Side-chain substitutions in a nanobody against a helix-turn-helix protein

The chosen site on the helix-turn-helix domain-containing protein from the Terrabacteria group posed a mixed chemical problem. Its largely helical surface placed leucine, valine, methionine and tryptophan among acidic and basic residues, so a binder had to cover nonpolar groups while leaving nearby charges solvated or paired. None of these binders was made or assayed, and all structures and binding effects were computed.

Target sequence: MKRPLPSRFLTPIDVADLLGVPVETVYQWRRKGTGPRGFRVGRHLRFDPEDVRAWVEALMEGAA

Starting nanobody sequence: QWQLVESGGGLVQAGGSLRLSCTASGFIISNHITAWYRQTAGNEREWVAFILKIDYISYAKSVKGRFTISRDNAKNTVYLQMNSLKPEDTAVYYCATVSADSDGDPSFHWGQGTPVTVSS

Structure prediction before any mutation:
């Protein structure tokens, strides 16, 4: 594989960069209850890279 | 206008290899998720592989170990190297990129497809 996923929890900006979308899109997904599963550490929204991968895989399978 | 053009499909004997190309125009392909799909007659499209902006790669179980996705940013092109081909790999192969639509939902842009036939 060319590059592994990051080994630490991701910020919304990190998710946007990883997926090639504007960060506002990541926030829109959260407001709509769509997009990768996230969690909070205090006030800060974070994402497990594996949950982002799983969401992308589901997105690809659903587009079929 | 965003365009994706697939090429490299054709007829190949089982056990053989083909390399498909997906060349983008009107946008930079490396800024987006790119995926390969395939479709047989009368069936839904099947996801084959994707590559993320950061070069993370994933494959469908049926092709893992036989197919390799890659990207050449200088040529604005994503490839699918298909080795150890089987008759069940016979399909029209499509590349797609993902963007966000005006509502922020994922929106897919598809190429025209390139047919692959694997004979026994």

Residues were numbered sequentially along each chain, without an antibody numbering scheme. In the starting model, binder I33 (CDR1), Y37 and W47 (framework), F50 (CDR2) and F108 (CDR3) surrounded target M60. CDR2 also reached target L18 and the target's N-terminal segment, while CDR3 extended to target W29 and K32. Each design carried a substitution in the binder and was compared with the parent sequence, meaning the best sequence up to that point.

The I57K substitution gave a binder predicted to be about as tight as the parent sequence. The CDR2 isoleucine had rested against target K2, whereas the lysine found no lasting partner. That contact apparently contributed little, and I57 was retained.

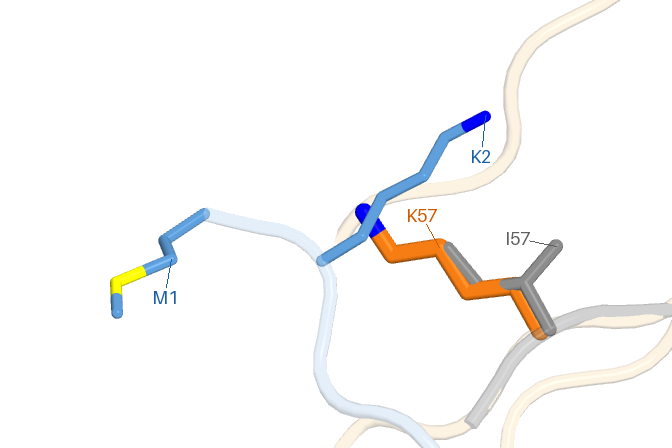
I57K beside target M1 and K2, with the old side chain in gray, the new one in orange and target residues in blue. Each close-up shows one of several predicted models, with close polar atoms joined by dashes; the text counts only contacts that most of the models share.

The Y56F change was predicted to help binding. In CDR2, tyrosine had lain against target P4, L5 and R53. Phenylalanine kept R53 but otherwise met target L18 and P49, and binder W47 and L52 gained packing as I57 and P106 lost some. Removing the hydroxyl probably let the ring settle into more nonpolar surroundings. Y56F was carried forward.

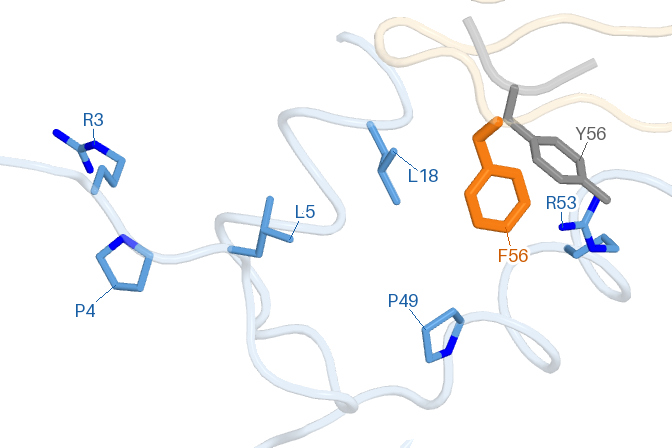
Y56F with target P4, L5, L18, P49 and R53.

For F50D, the calculations pointed to a large loss in affinity. The CDR2 phenylalanine had covered target V56, E57 and M60, and with aspartate the binder could not be placed reliably. A short carboxylate would plausibly leave nonpolar surface uncovered and repel target E57, although no dependable structure supported this reading. F50 was kept.

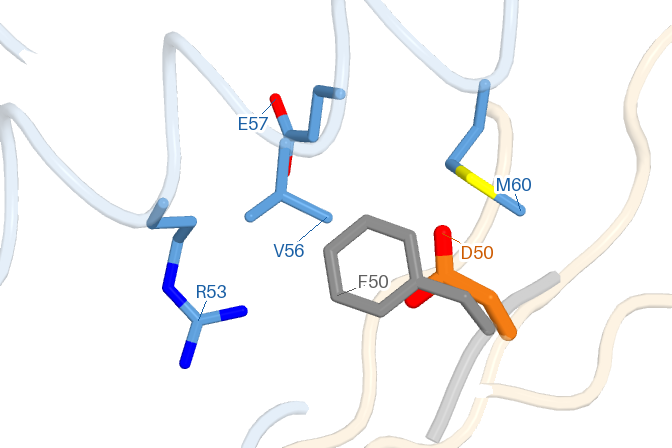
F50D with target R53, V56, E57 and M60.

Against the parent sequence, the F50Q variant lost heavily on predicted affinity and was set aside. Again, no trustworthy binding geometry emerged. Because glutamine is neutral, charge alone could not explain both results, and the likelier common cause was loss of the ring over target V56, E57 and M60.

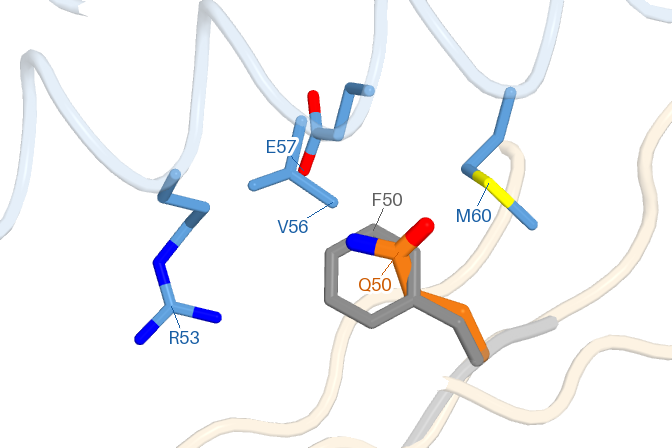
F50Q with target R53, V56, E57 and M60.

The binder with F50Y underperformed the parent sequence in the predictions. Tyrosine still covered target V56, E57 and M60, but binder W47 lost target E57 and E61, and binder L52 lost target L19. Keeping a ring seemed to limit the penalty relative to aspartate or glutamine, while the hydroxyl may have disturbed neighboring packing. Phenylalanine remained in place.

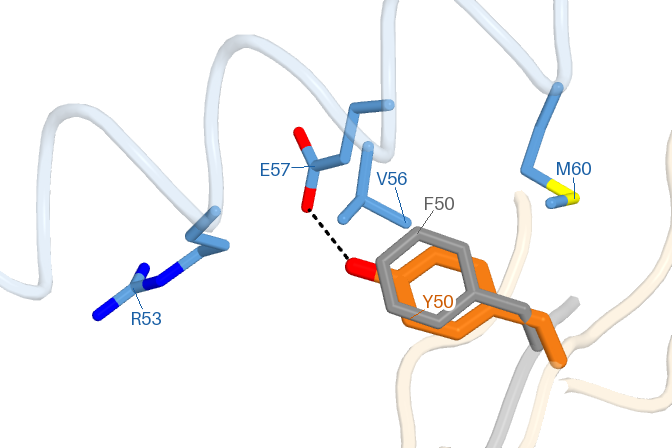
F50Y with target R53, V56, E57 and M60.

Evaluation of I54Y gave a tighter predicted binder than the parent sequence. The CDR2 isoleucine had only grazed target L18, whereas tyrosine lay against target L5 and D17 and hydrogen-bonded to the latter. Binder K53 also gained a salt bridge to target D17, and several backbone hydrogen bonds shifted. A longer side chain with a terminal donor appeared to suit this acidic spot, and I54Y joined the parent sequence.

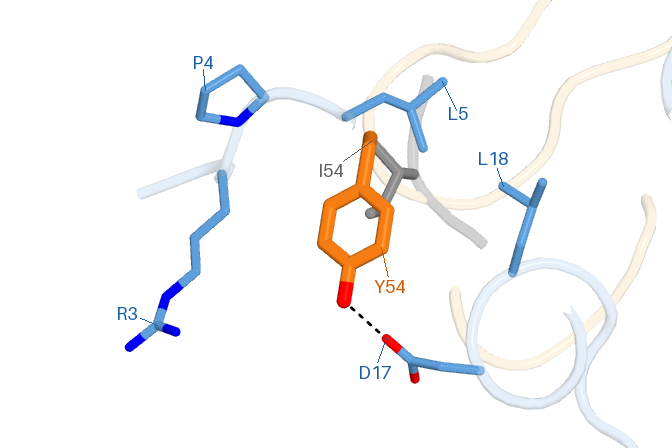
I54Y with target L5, D17 and L18.

The S102F change was essentially neutral for modelled binding. The CDR3 serine had hydrogen-bonded to target Q28 and K32, while phenylalanine merely brushed target T25. New contacts, from the binder D103 backbone to target K32 and from binder F108 to target M60, may have offset the loss. S102 was retained.

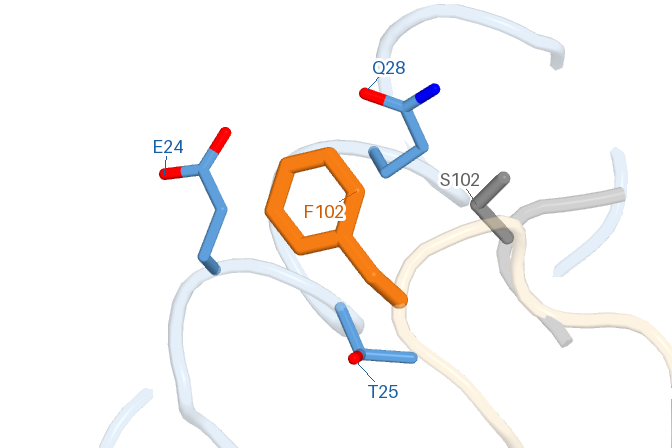
S102F near target E24, T25 and Q28, with the old binder superimposed on the new pose.

The computed verdict on D55Y was a loss in affinity, and it was not adopted. Neither side chain at this CDR2 position made persistent contact with the target. Polar contacts in CDR3 rearranged and binder V98 lost its packing against target M60, but these indirect changes did not clearly explain the result.

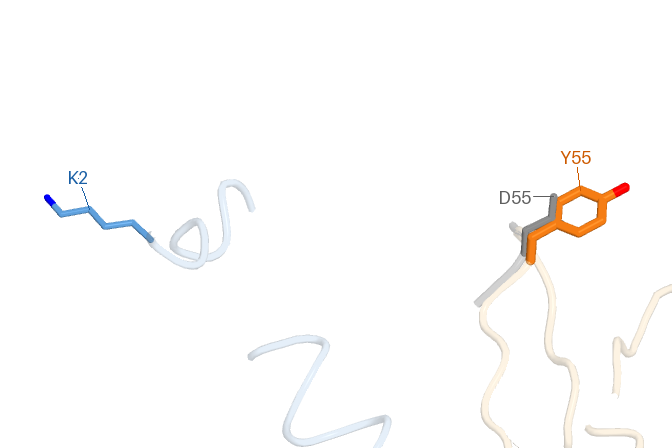
D55Y with target K2.

Compared with the parent sequence, the A100F variant won on predicted affinity. The CDR3 alanine had scarcely reached target V21, T25, W29, W55 and L59. Phenylalanine made full contact with target V21, W29, W55 and L59, and binder I33 gained target V56. The ring probably filled a hydrophobic recess too large for a methyl group. A100F was carried forward alongside Y56F and I54Y.

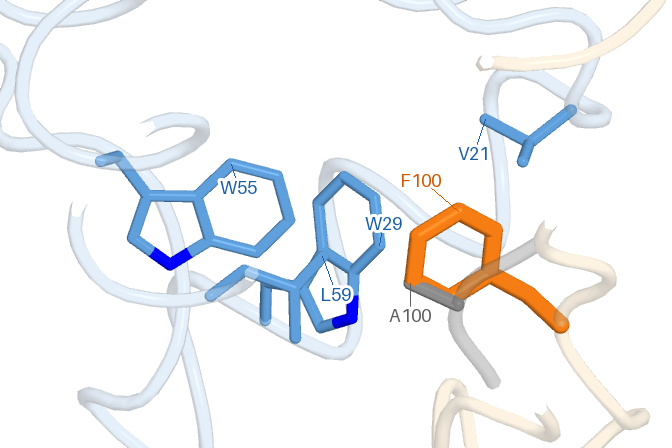
A100F with target V21, W29, W55 and L59.

The binder with K53E fell short of the parent sequence in computed affinity. The CDR2 lysine had formed a salt bridge with target D17 and a hydrogen bond to its backbone. Glutamate paired with target K2 instead, and binder Y54 left target D17 for target R3, L5 and L18. The new ion pair apparently could not replace the joint hold on the aspartate, so K53 stayed.

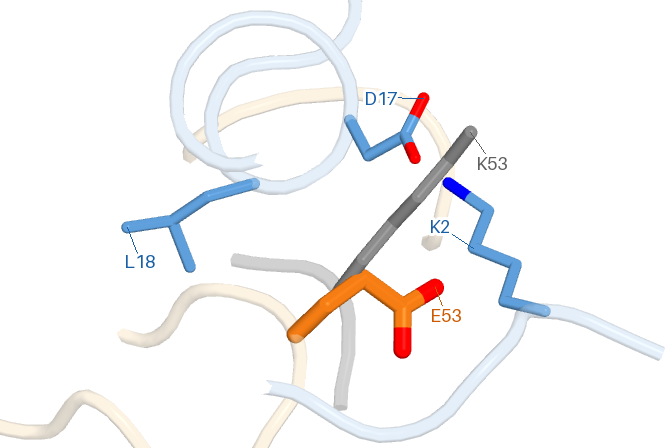
K53E with target K2, D17 and L18.

The V98F substitution produced a binder predicted to be looser than the parent sequence. The CDR3 valine had made only marginal contact with target M60, and phenylalanine engaged both target L59 and M60. However, binder I33 and L52 lost target L19, and binder P106 lost target L59. The ring may have crowded an already occupied region, and V98 was kept.

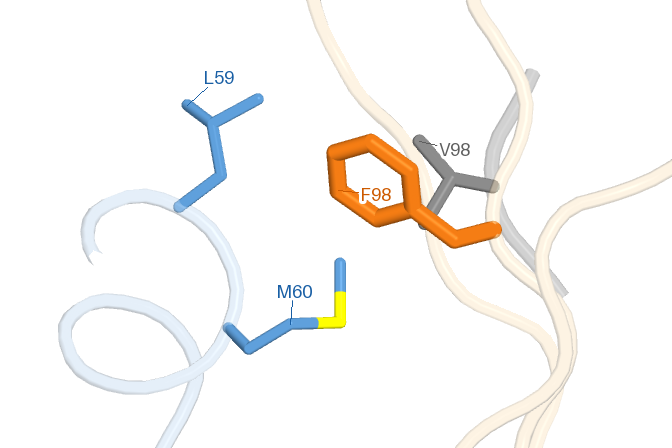
V98F with target L59 and M60.

The D103G change left predicted binding about the same and was not carried forward. Both residues at this CDR3 position hydrogen-bonded to target K32 through the main chain, which suggested that the carboxylate was dispensable.

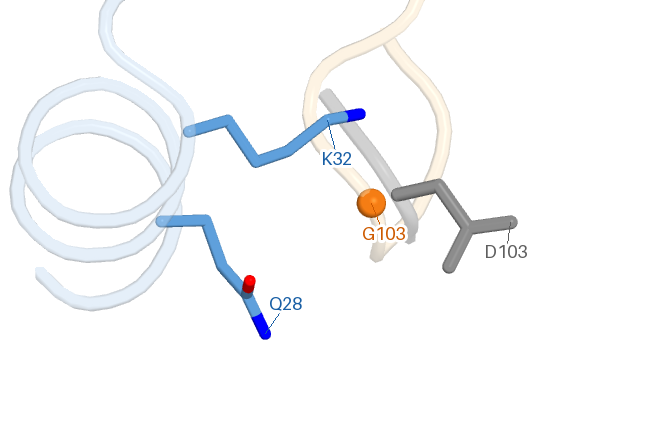
D103G with target Q28 and K32.

For S58R, the modelling indicated a loss in affinity. The CDR2 serine had sat against target R53 and E57 and hydrogen-bonded to the latter. Arginine formed salt bridges with target E50 and E57 but brought its positive charge close to target R53, which lost its hydrogen bond with the binder I57 backbone. Repulsion and the lost bond plausibly outweighed the new ion pairs. S58 was retained.

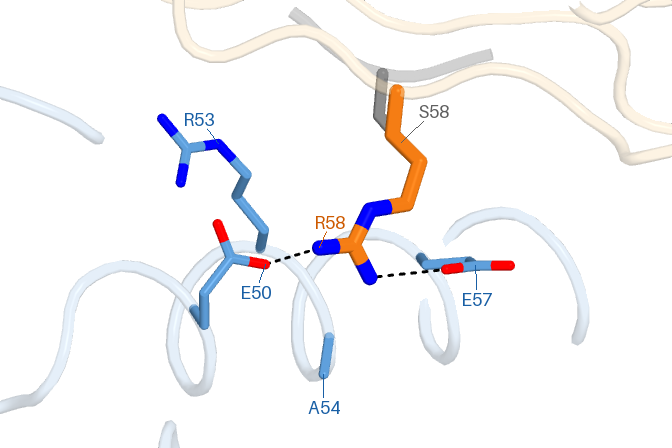
S58R with target E50, R53 and E57.

Against the parent sequence, the I33M variant roughly tied on predicted affinity. The CDR1 isoleucine had touched target L19, V56 and M60. Methionine gave up L19 but kept the others, while binder A35 gained contact with target M60. A flexible nonpolar chain seemed an even exchange, and I33 stayed.

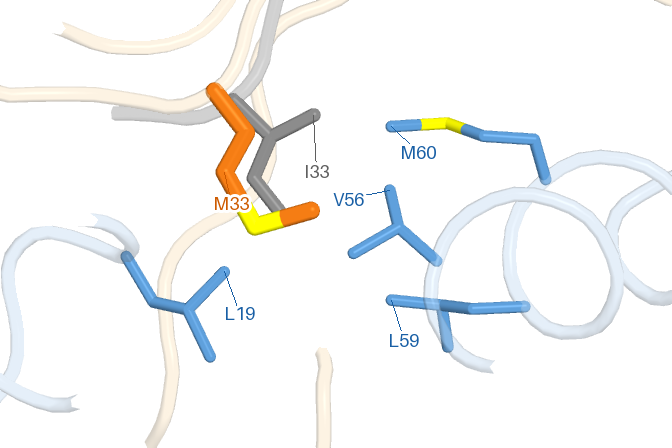
I33M with target L19, V56 and M60.

The binder with G104S approximately matched the parent sequence in the calculations. Serine preserved this CDR3 position's backbone hydrogen bond to target W29 and added packing against target Q28 and W29. The extra contact apparently brought little net benefit, and glycine was kept.

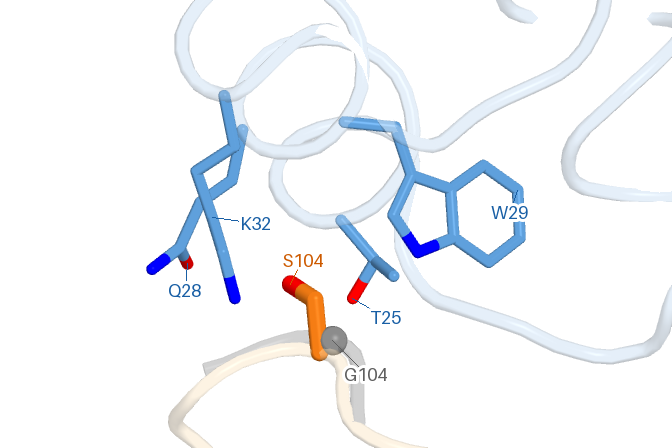
G104S with target Q28 and W29.

When D105N was evaluated, the binder was predicted to be about as tight as the parent sequence. This CDR3 aspartate had formed a salt bridge with target K32 in the starting model but only skimmed it in the parent. Asparagine had no stable target contact. Little seemed to depend on the charge, and the parent sequence was unchanged.

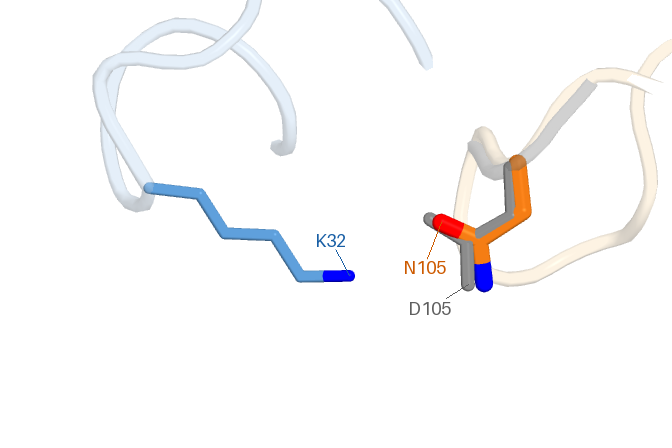
D105N with target K32.

The I33F change was predicted to hurt binding and was rejected. Like isoleucine, phenylalanine contacted target L19, V56 and M60. However, binder L52 lost target L19 and binder F108 lost target L59, while binder Y54 and F56 picked up contacts near the target's N terminus. Since methionine had been tolerated, the rigid bulk of the ring was the likely difficulty.

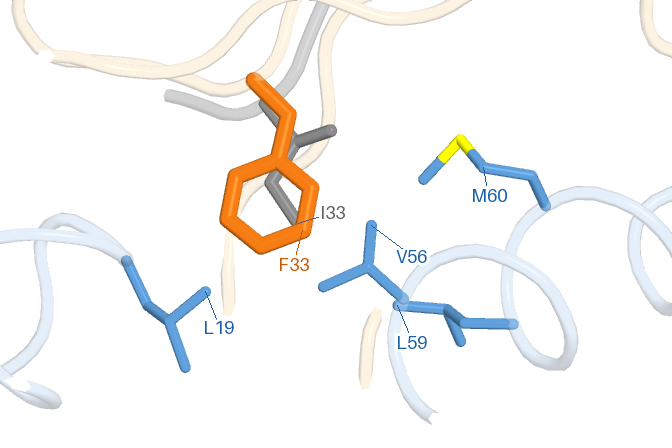
I33F with target L19, V56, L59 and M60.

The best design overall was I54Y+Y56F+A100F. It was predicted to bind far better than the starting nanobody, and its interface was modelled with confidence.

Final sequence: QWQLVESGGGLVQAGGSLRLSCTASGFIISNHITAWYRQTAGNEREWVAFILKYDFISYAKSVKGRFTISRDNAKNTVYLQMNSLKPEDTAVYYCATVSFDSDGDPSFHWGQGTPVTVSS

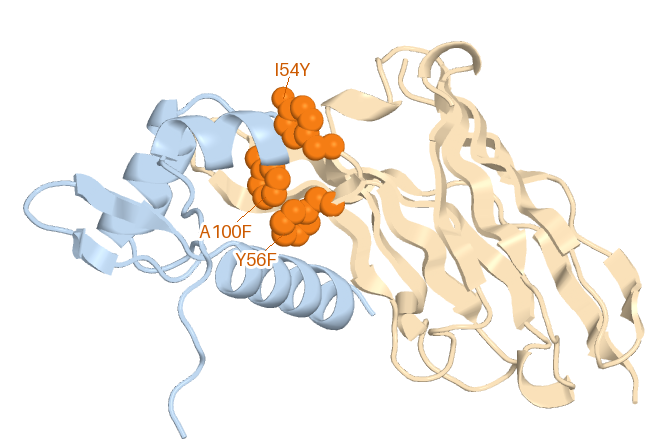
The final complex, with the target in pale blue, the binder in pale orange and side chains that differ from the start as orange spheres.

Taken together, the predictions favored nonpolar side chains sized to the target's hydrophobic surface. Phenylalanine was preferred at binder position 50 over target V56 and M60, at position 56 against target L18 and P49, and at position 100 among target V21, W29, W55 and L59. Binder position 33 suited isoleucine or methionine. Binder Y37, W47, L52, P106 and F108 completed this packing but were not varied. Among polar contacts, the models favored lysine at binder position 53 and tyrosine at 54, both engaging target D17, and a small hydrogen-bonding serine at 58 beside target E57. Binder positions 102 to 105, which in the final model bound mainly through the backbone, tolerated each substitution tried without a clear gain, as did position 57.

The predictions disfavored a polar group at binder position 50, even an added hydroxyl, as well as charge reversal at 53 and arginine at 58 next to target R53. They also disfavored aromatic rings at binder positions 33 and 98, where neighbors lost their packing, and tyrosine at 55, for no evident structural reason. Added bulk appeared to improve predicted affinity where it reached poorly covered target surface without dislodging the surrounding hydrophobic contacts.